# Designing a minibinder for an LprI-like protein

The target is the lysozyme inhibitor LprI-like N-terminal domain-containing protein from Pseudomonadota.

Target sequence: MKSLPPALALLAIATLAQAQEPTYNPAYAACMDKAGGVTAGMIDCIGTELATQDRRLNAAYRTLGQNLTPERRQRLQRTQRLWLQYRDANCDFYADPDGGSLARVAANECVLRETTERAAELERLR

Starting binder sequence: MLYEVTVEDETFEVEAEDADDVVRKLFGSSITSLDFPDDDNNVYYFIFLDKDKEEVEIEVKRLD

Here is the predicted structure of the unmutated complex.
């Protein structure tokens, strides 16, 4: 009674769930490489990608809302307002006033990551 | 395209590529704008938090 069940192979497949990478444009990584650790350049790269992810989020939100009843649409709007407040508070925590330019970069990256992840989440709910 | 923008009781017109472009031009990329669903009027709603953490709602209506 020592045979390993085929389920061990299925457990290896389950590792896919939390390794979902943010779906950034390839230009983002190239921009960050060119910035070479310079704060202003990194923030510019983040801002450029954030514009893309904002459009993605808004498109996902509109598409999801179009397929909902009016009641569920109102619930989606309420949830999105709560998410906006969460993102702001969470990313503002990264903006440690004693952390200098690295904290500013971290706060900007937080906004980009949270926005990108929310866009992907809304796309999955459709 | 021509858009009518309403925010904090002010109304004005902006030319832009689309509603998302309107909000980006006015508020930049550092303030994330959220759209609310609109069924059929070409009216878009966005929201952001101002520096005092108050919600500011933006209505963007396509005129043409």
């Amino acid at each position: 009674m020592k045979s390993l069940p085929p389920a061990l192979a299925l457990l290896a497949i389950a590792t896919l769930a939390q390794a979902q990478e943010p779906t950034y444009n390839p230009a983002y990584a190239a921009c960050m490489d060119k910035a070479g650790g310079v704060t202003a350049g990194m923030i510019d790269c983040i801002g450029t990608e954030l514009a893309t992810q904002d459009r993605r989020l808004n498109a996902a939100y509109r598409t999801l809302g179009q397929n909902l009843t009016p009641e569920r649409r109102q619930r989606l709007q309420r949830t999105q307002r709560l998410w906006l407040q969460y993102r702001d508070a969470n990313c503002d925590f990264y903006a440690d006033p004693d952390g200098g330019s690295l904290a500013r970069v971290a706060a900007n990256e937080c906004v980009l990551r949270e926005t990108t992840e929310r866009a992907a989440e809304l796309e999955r709910l459709r | 395209m021509l858009y009518e923008v309403t925010v904090e009781d002010e109304t004005f017109e902006v030319e832009a590529e689309d509603a998302d472009d309107v909000v980006r031009k006015l508020f930049g990329s550092s303030i994330t704008s959220l759209d609310f669903p609109d069924d059929d009027n070409n009216v878009y709603y966005f929201i952001f938090l101002d520096k005092d953490k108050e919600e500011v709602e933006i209505e963007v209506k396509r005129l043409d």

All structures and binding effects described here are computed predictions, not measurements.

## T to V at position 32

Is there any binding benefit from this substitution?

Prediction: Yes, a predicted benefit.

On the binder's third strand, T32 only grazes target L84 and R87, whereas valine packs against target Q80 and L84. Exchanging a hydroxyl for a methyl preserves the branched shape and probably suits the nonpolar leucine better. V32 enters the working design.

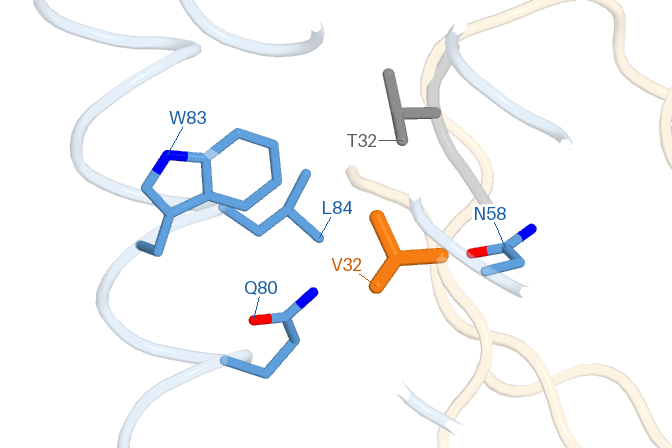
T to V at position 32 near target Q80, W83 and L84, with the old binder overlaid on the new pose (old side chain gray, new orange, target residues blue). Only one of the repeated predictions is pictured each time, with dashes for its possible hydrogen bonds; the description keeps to bonds found in a majority of the models.

## D to N at position 20, I to L at position 31

Do these substitutions make the design a weaker binder?

Prediction: Yes, weaker in the model.

In the binder's first helix, N20 keeps the hydrogen bond to target N58 but, being neutral, loses the salt bridge to target R62. Binder loop residue 31 only brushes N58 either way. The lost charge may matter, though neither substitution is tested alone.

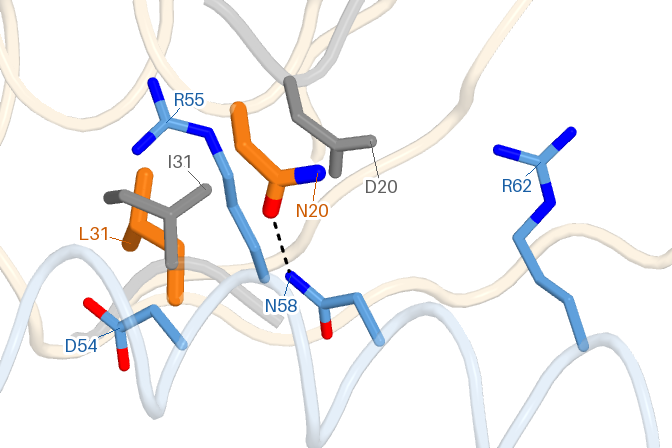
D to N at position 20 and I to L at position 31, with target R55, N58 and R62.

## S to L at position 33, L to I at position 34

Relative to the working design, would this pair be expected to raise or lower binding?

Prediction: Raise it, most likely.

Both sit on the binder's third strand. L33 gives up serine's hydrogen bond to target R62, but extends its packing from target N58 to Y61 and R62. I34 adds a backbone hydrogen bond to target Y61 and packs against target Q77 and Q80 as well as R81.

Broader nonpolar contact plausibly outweighs the losses, which include binder E57's salt bridge to R81. Both substitutions join the working design.

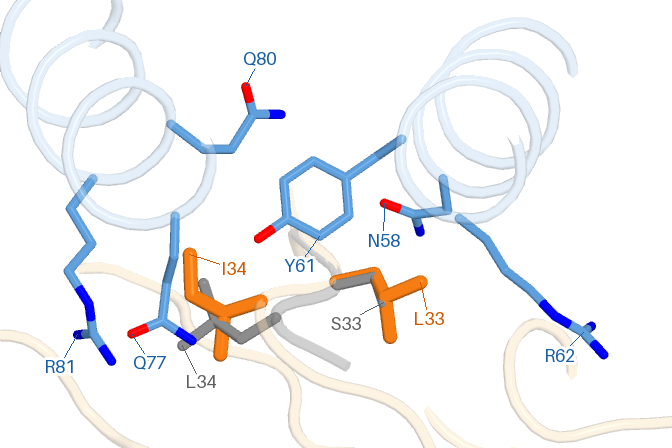
S to L at position 33 and L to I at position 34, with target N58, Y61, R62, Q77, Q80 and R81.

## L to Q at position 33, I to Q at position 34

Is this candidate going to bind the target worse?

Prediction: Yes, it is expected to bind far worse.

Binder Q33 only skims target N58 and Y61, and binder Q34 retains just the backbone hydrogen bond to Y61. Binder V32 also loses its packing against target L84. Flexible, polar glutamines seem a poor replacement for the branched nonpolar pair.

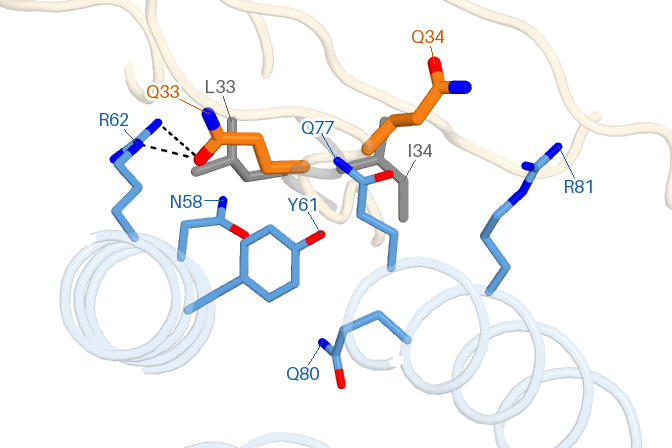
L to Q at position 33 and I to Q at position 34, with target N58, Y61, Q77 and R81.

## I to R at position 34

With arginine here, is binding tightened or loosened?

Prediction: Greatly loosened, by the look of the model.

Binder I34 packs among target Q77, Q80 and R81. A long, positive side chain might crowd this site or repel R81, but the candidate cannot be placed reliably, so this remains conjecture.

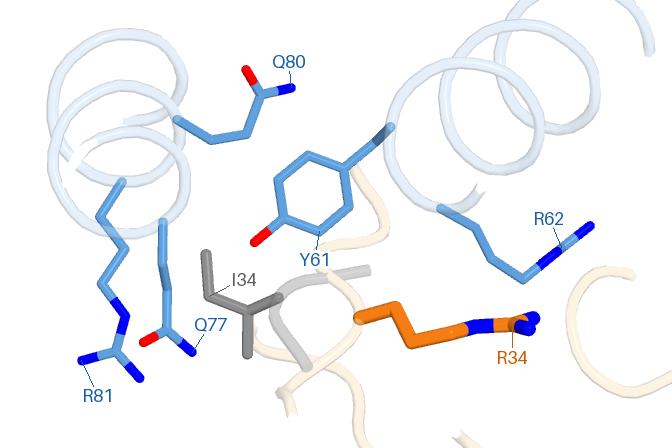
I to R at position 34, with target Q77, Q80 and R81.

## S to D at position 30, L to H at position 33

Would these substitutions be worth keeping for binding purposes?

Prediction: No, computed binding declines sharply.

In the working design, loop residue S30 makes a backbone hydrogen bond to target D54, and L33 lies against target N58, Y61 and R62. Aspartate might repel D54 and histidine might spoil the packing, but no trustworthy bound structure emerges to check either idea.

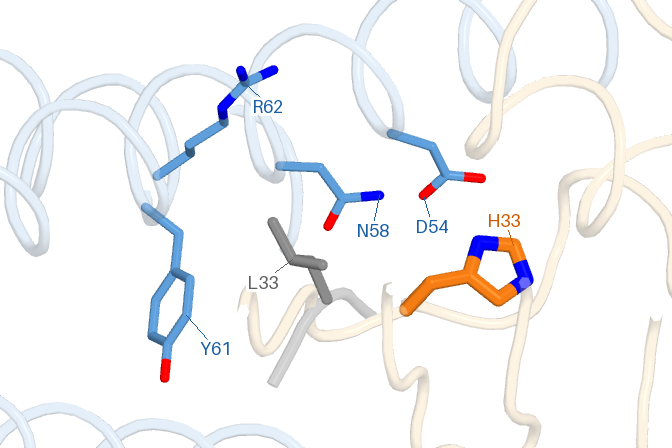
L to H at position 33, overlaid on the earlier design's pose, with target N58, Y61 and R62.

## D to E at position 20, F to V at position 48

Does this pair bring any binding benefit?

Prediction: None. It is a large predicted liability.

Binder E20 keeps the hydrogen bond to target N58 and adds packing against target R55, while binder I31 loses its backbone bond to N58. On the binder's fourth strand, F48 grazes target L84 and V48 makes no lasting contact. Shrinking this residue might disturb the binder's own core.

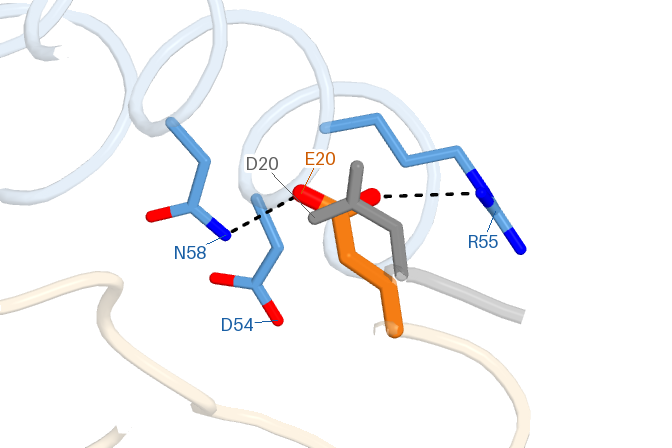
D to E at position 20, with target D54, R55 and N58.

## L to E at position 33, L to F at position 49

Do these substitutions weaken binding to the target?

Prediction: Yes, modelled binding is much weaker.

Binder E33 gains a salt bridge to target R62 but loses leucine's packing against target Y61 and R62. On the binder's fourth strand, F49 keeps target L84 and Q85 but loses D88. The new charge pair apparently cannot offset the combined losses.

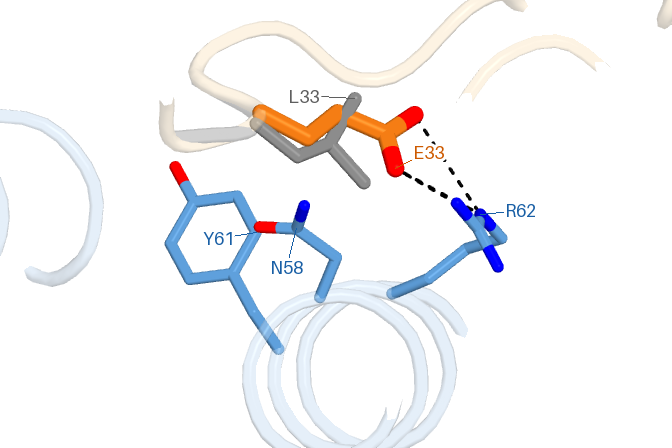
L to E at position 33, with target N58, Y61 and R62.

## I to L at position 34, L to F at position 49

Would this pair raise or lower binding relative to the working design?

Prediction: Most likely lower it, and by a lot.

Binder L34 loses the packing against target Q77 and Q80, along with the backbone bond to Q77. Binder F49 again loses target D88. Isoleucine's branch near the backbone may suit the strand better, but either substitution could be responsible.

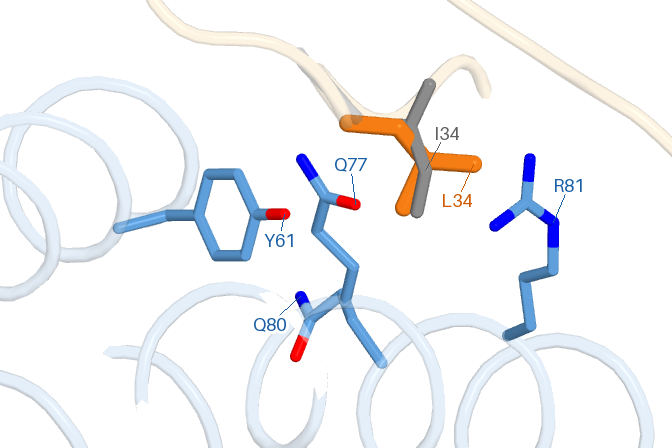
I to L at position 34, with target Y61, Q77, Q80 and R81.

## D to L at position 20, Y to F at position 44

Is this candidate going to bind worse?

Prediction: Yes, far worse in the model.

Binder L20 rests against target R55, but its side chain cannot hydrogen-bond to target N58. On the binder's fourth strand, F44 brushes target R62, where Y44 has no stable contact. Binder L33 and I34 each lose some packing, suggesting that the disturbance spreads.

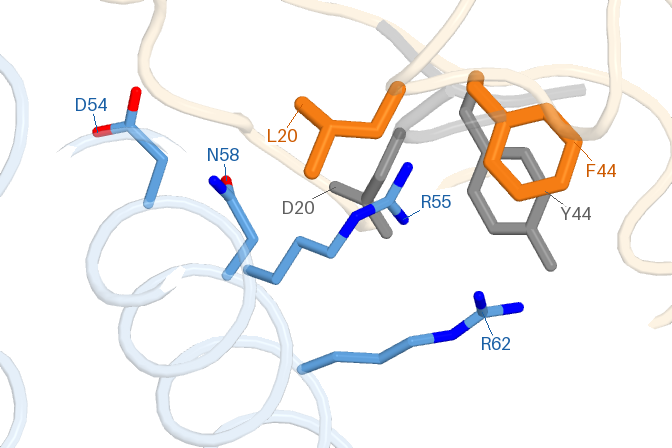
D to L at position 20 and Y to F at position 44, with target R55, N58 and R62.

## L to Y at position 33

With tyrosine here, is binding tightened or loosened?

Prediction: Greatly loosened, as modelled.

Binder Y33 reaches target N58, Y61 and R62 just as leucine does, yet neighbouring I34 loses its packing against target R81. The bulky ring may fit only at the expense of the rest of the strand.

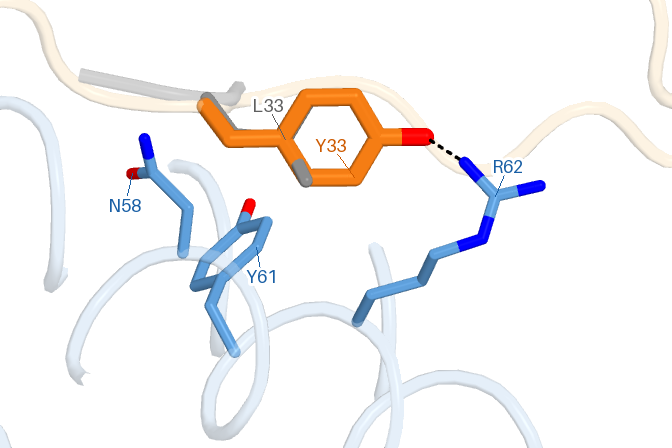
L to Y at position 33, with target N58, Y61 and R62.

## L to F at position 33

If phenylalanine were adopted, would it be worth keeping?

Prediction: No, predicted binding falls steeply.

Binder F33 keeps target N58 and R62 but loses Y61, and binder I34 again loses target R81. Both rings fare poorly, which points to size or shape more than to tyrosine's hydroxyl.

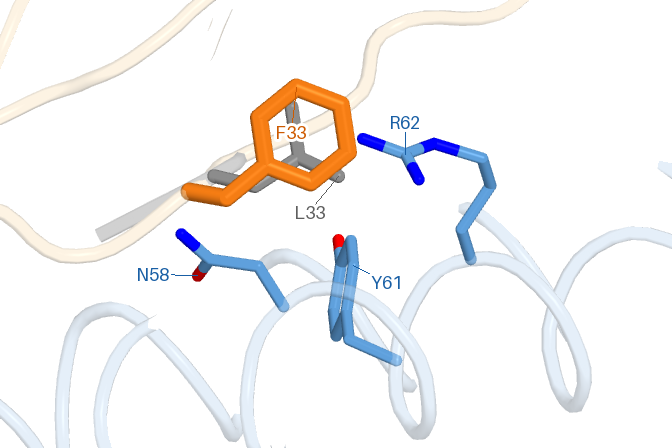
L to F at position 33, with target N58, Y61 and R62.

## D to E at position 20

Is there any binding benefit from this substitution alone?

Prediction: None. It is a predicted liability.

Binder D20 hydrogen-bonds to target N58, whereas E20 here only skims target R55 and N58. The charge is unchanged, so the extra length probably misplaces the carboxylate. The steeper decline with V48 present suggests that V48 carries its own cost.

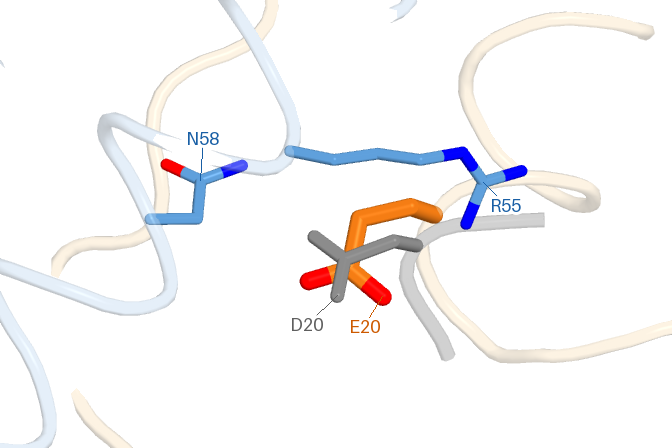
D to E at position 20, with target R55 and N58.

## L to V at position 33

Does valine here make a weaker binder?

Prediction: Yes, it is expected to be much weaker.

Binder V33 makes only glancing contact with target N58, losing leucine's backbone bond there and its packing against target Y61 and R62. Being nonpolar seems insufficient without leucine's reach.

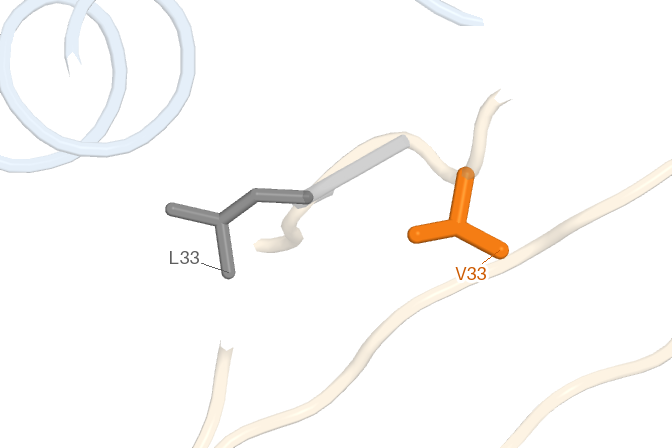
L to V at position 33, with the old binder overlaid on the new pose.

## S to R at position 29, Y to L at position 44

Would these substitutions be expected to raise or lower binding?

Prediction: Lower it, most likely.

Binder loop residue S29 packs against target L50, while R29 merely grazes target D54. Binder position 44 has no lasting target contact either way. Binder I31 also loses its backbone bond to target N58, so a shifted loop may contribute.

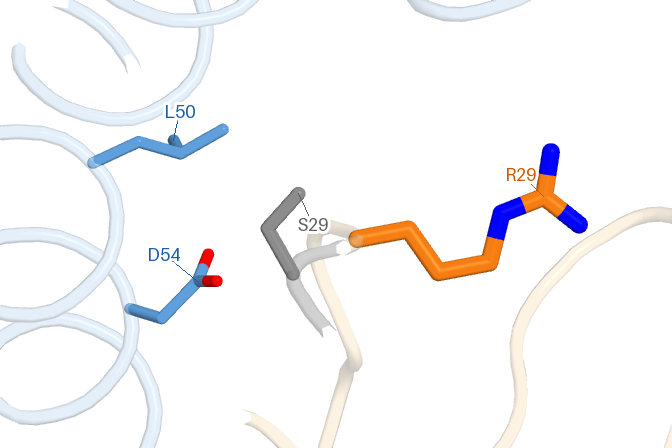
S to R at position 29, with target L50 and D54.

## I to P at position 31, F to A at position 36

Is this candidate going to bind the target worse?

Prediction: No, it is predicted to bind better.

These loop positions flank the binder's third strand. P31 keeps the backbone bond to target N58 and adds packing against target D54. A36 touches only target R62, whereas F36 also reaches target Y61, G65, Q66 and R73. Meanwhile, binder D18 and D20 gain packing against target R55, and binder R24 against target A51.

Proline may stiffen the loop, and alanine may let the binder settle differently, but their effects are not separated. Both enter the working design.

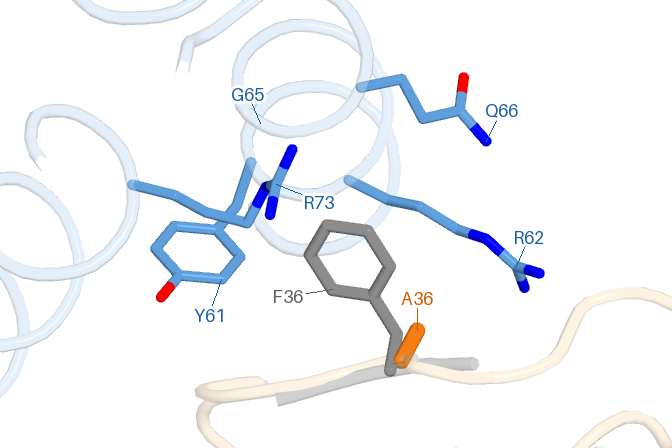
F to A at position 36, with target Y61, R62, G65, Q66 and R73.

## V to A at position 22, I to L at position 47

With this pair, is binding tightened or loosened?

Prediction: Loosened, by the look of the model.

On the binder's fourth strand, L47 keeps target L84 but loses R81. Binder helix residue 22 has no steady target contact in either form. Shrinking it might shift the helix, since binder D18 and D20 lose their packing against target R55. The working design stays unchanged.

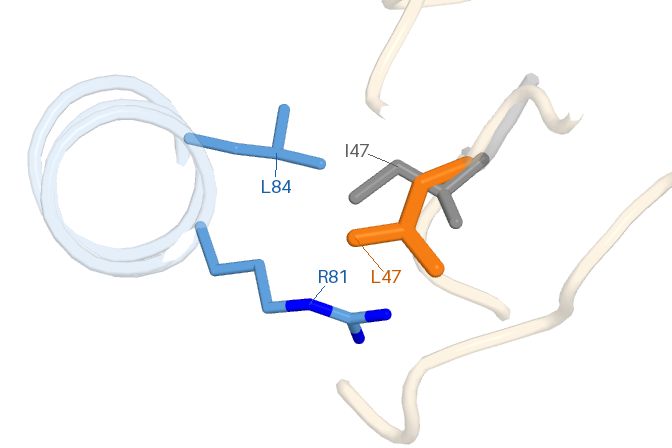
I to L at position 47, with target R81 and L84.

## The resulting design and what the target wants

The best design carries P31, V32, L33, I34 and A36, and is predicted to bind far better than the starting binder.

Final sequence: MLYEVTVEDETFEVEAEDADDVVRKLFGSSPVLIDAPDDDNNVYYFIFLDKDKEEVEIEVKRLD

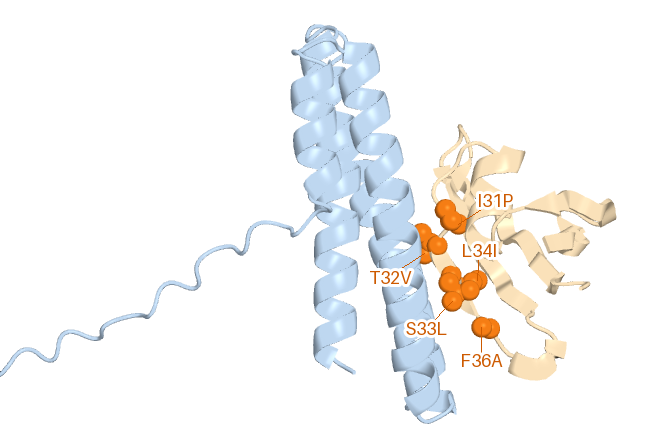
The final complex, with the target pale blue, the binder pale orange and side chains that differ from the start as orange spheres.

The predictions favor a binder strand that combines backbone hydrogen bonds with closely fitted nonpolar side chains: V32 against target Q80, W83 and L84, L33 against target N58, Y61 and R62, and I34 against target Q77 and R81. Flanking P31 and A36 are favored as a pair.

Around this strand, they favor keeping the binder's short, acidic D20 beside target N58, and its aliphatic I47 and L49 over target L84. Complementary charges complete the modelled interface: binder E17 and D18 pair with target R55, binder R24 with target D54, binder K53 with target D88, and binder E55 and E57 with target R81.

The predictions disfavor aromatic rings or the shorter valine at binder position 33, arginine at 34 and glutamate at 20. Polar replacements for L33 and phenylalanine at 49 also look best avoided, although that evidence comes only from paired substitutions.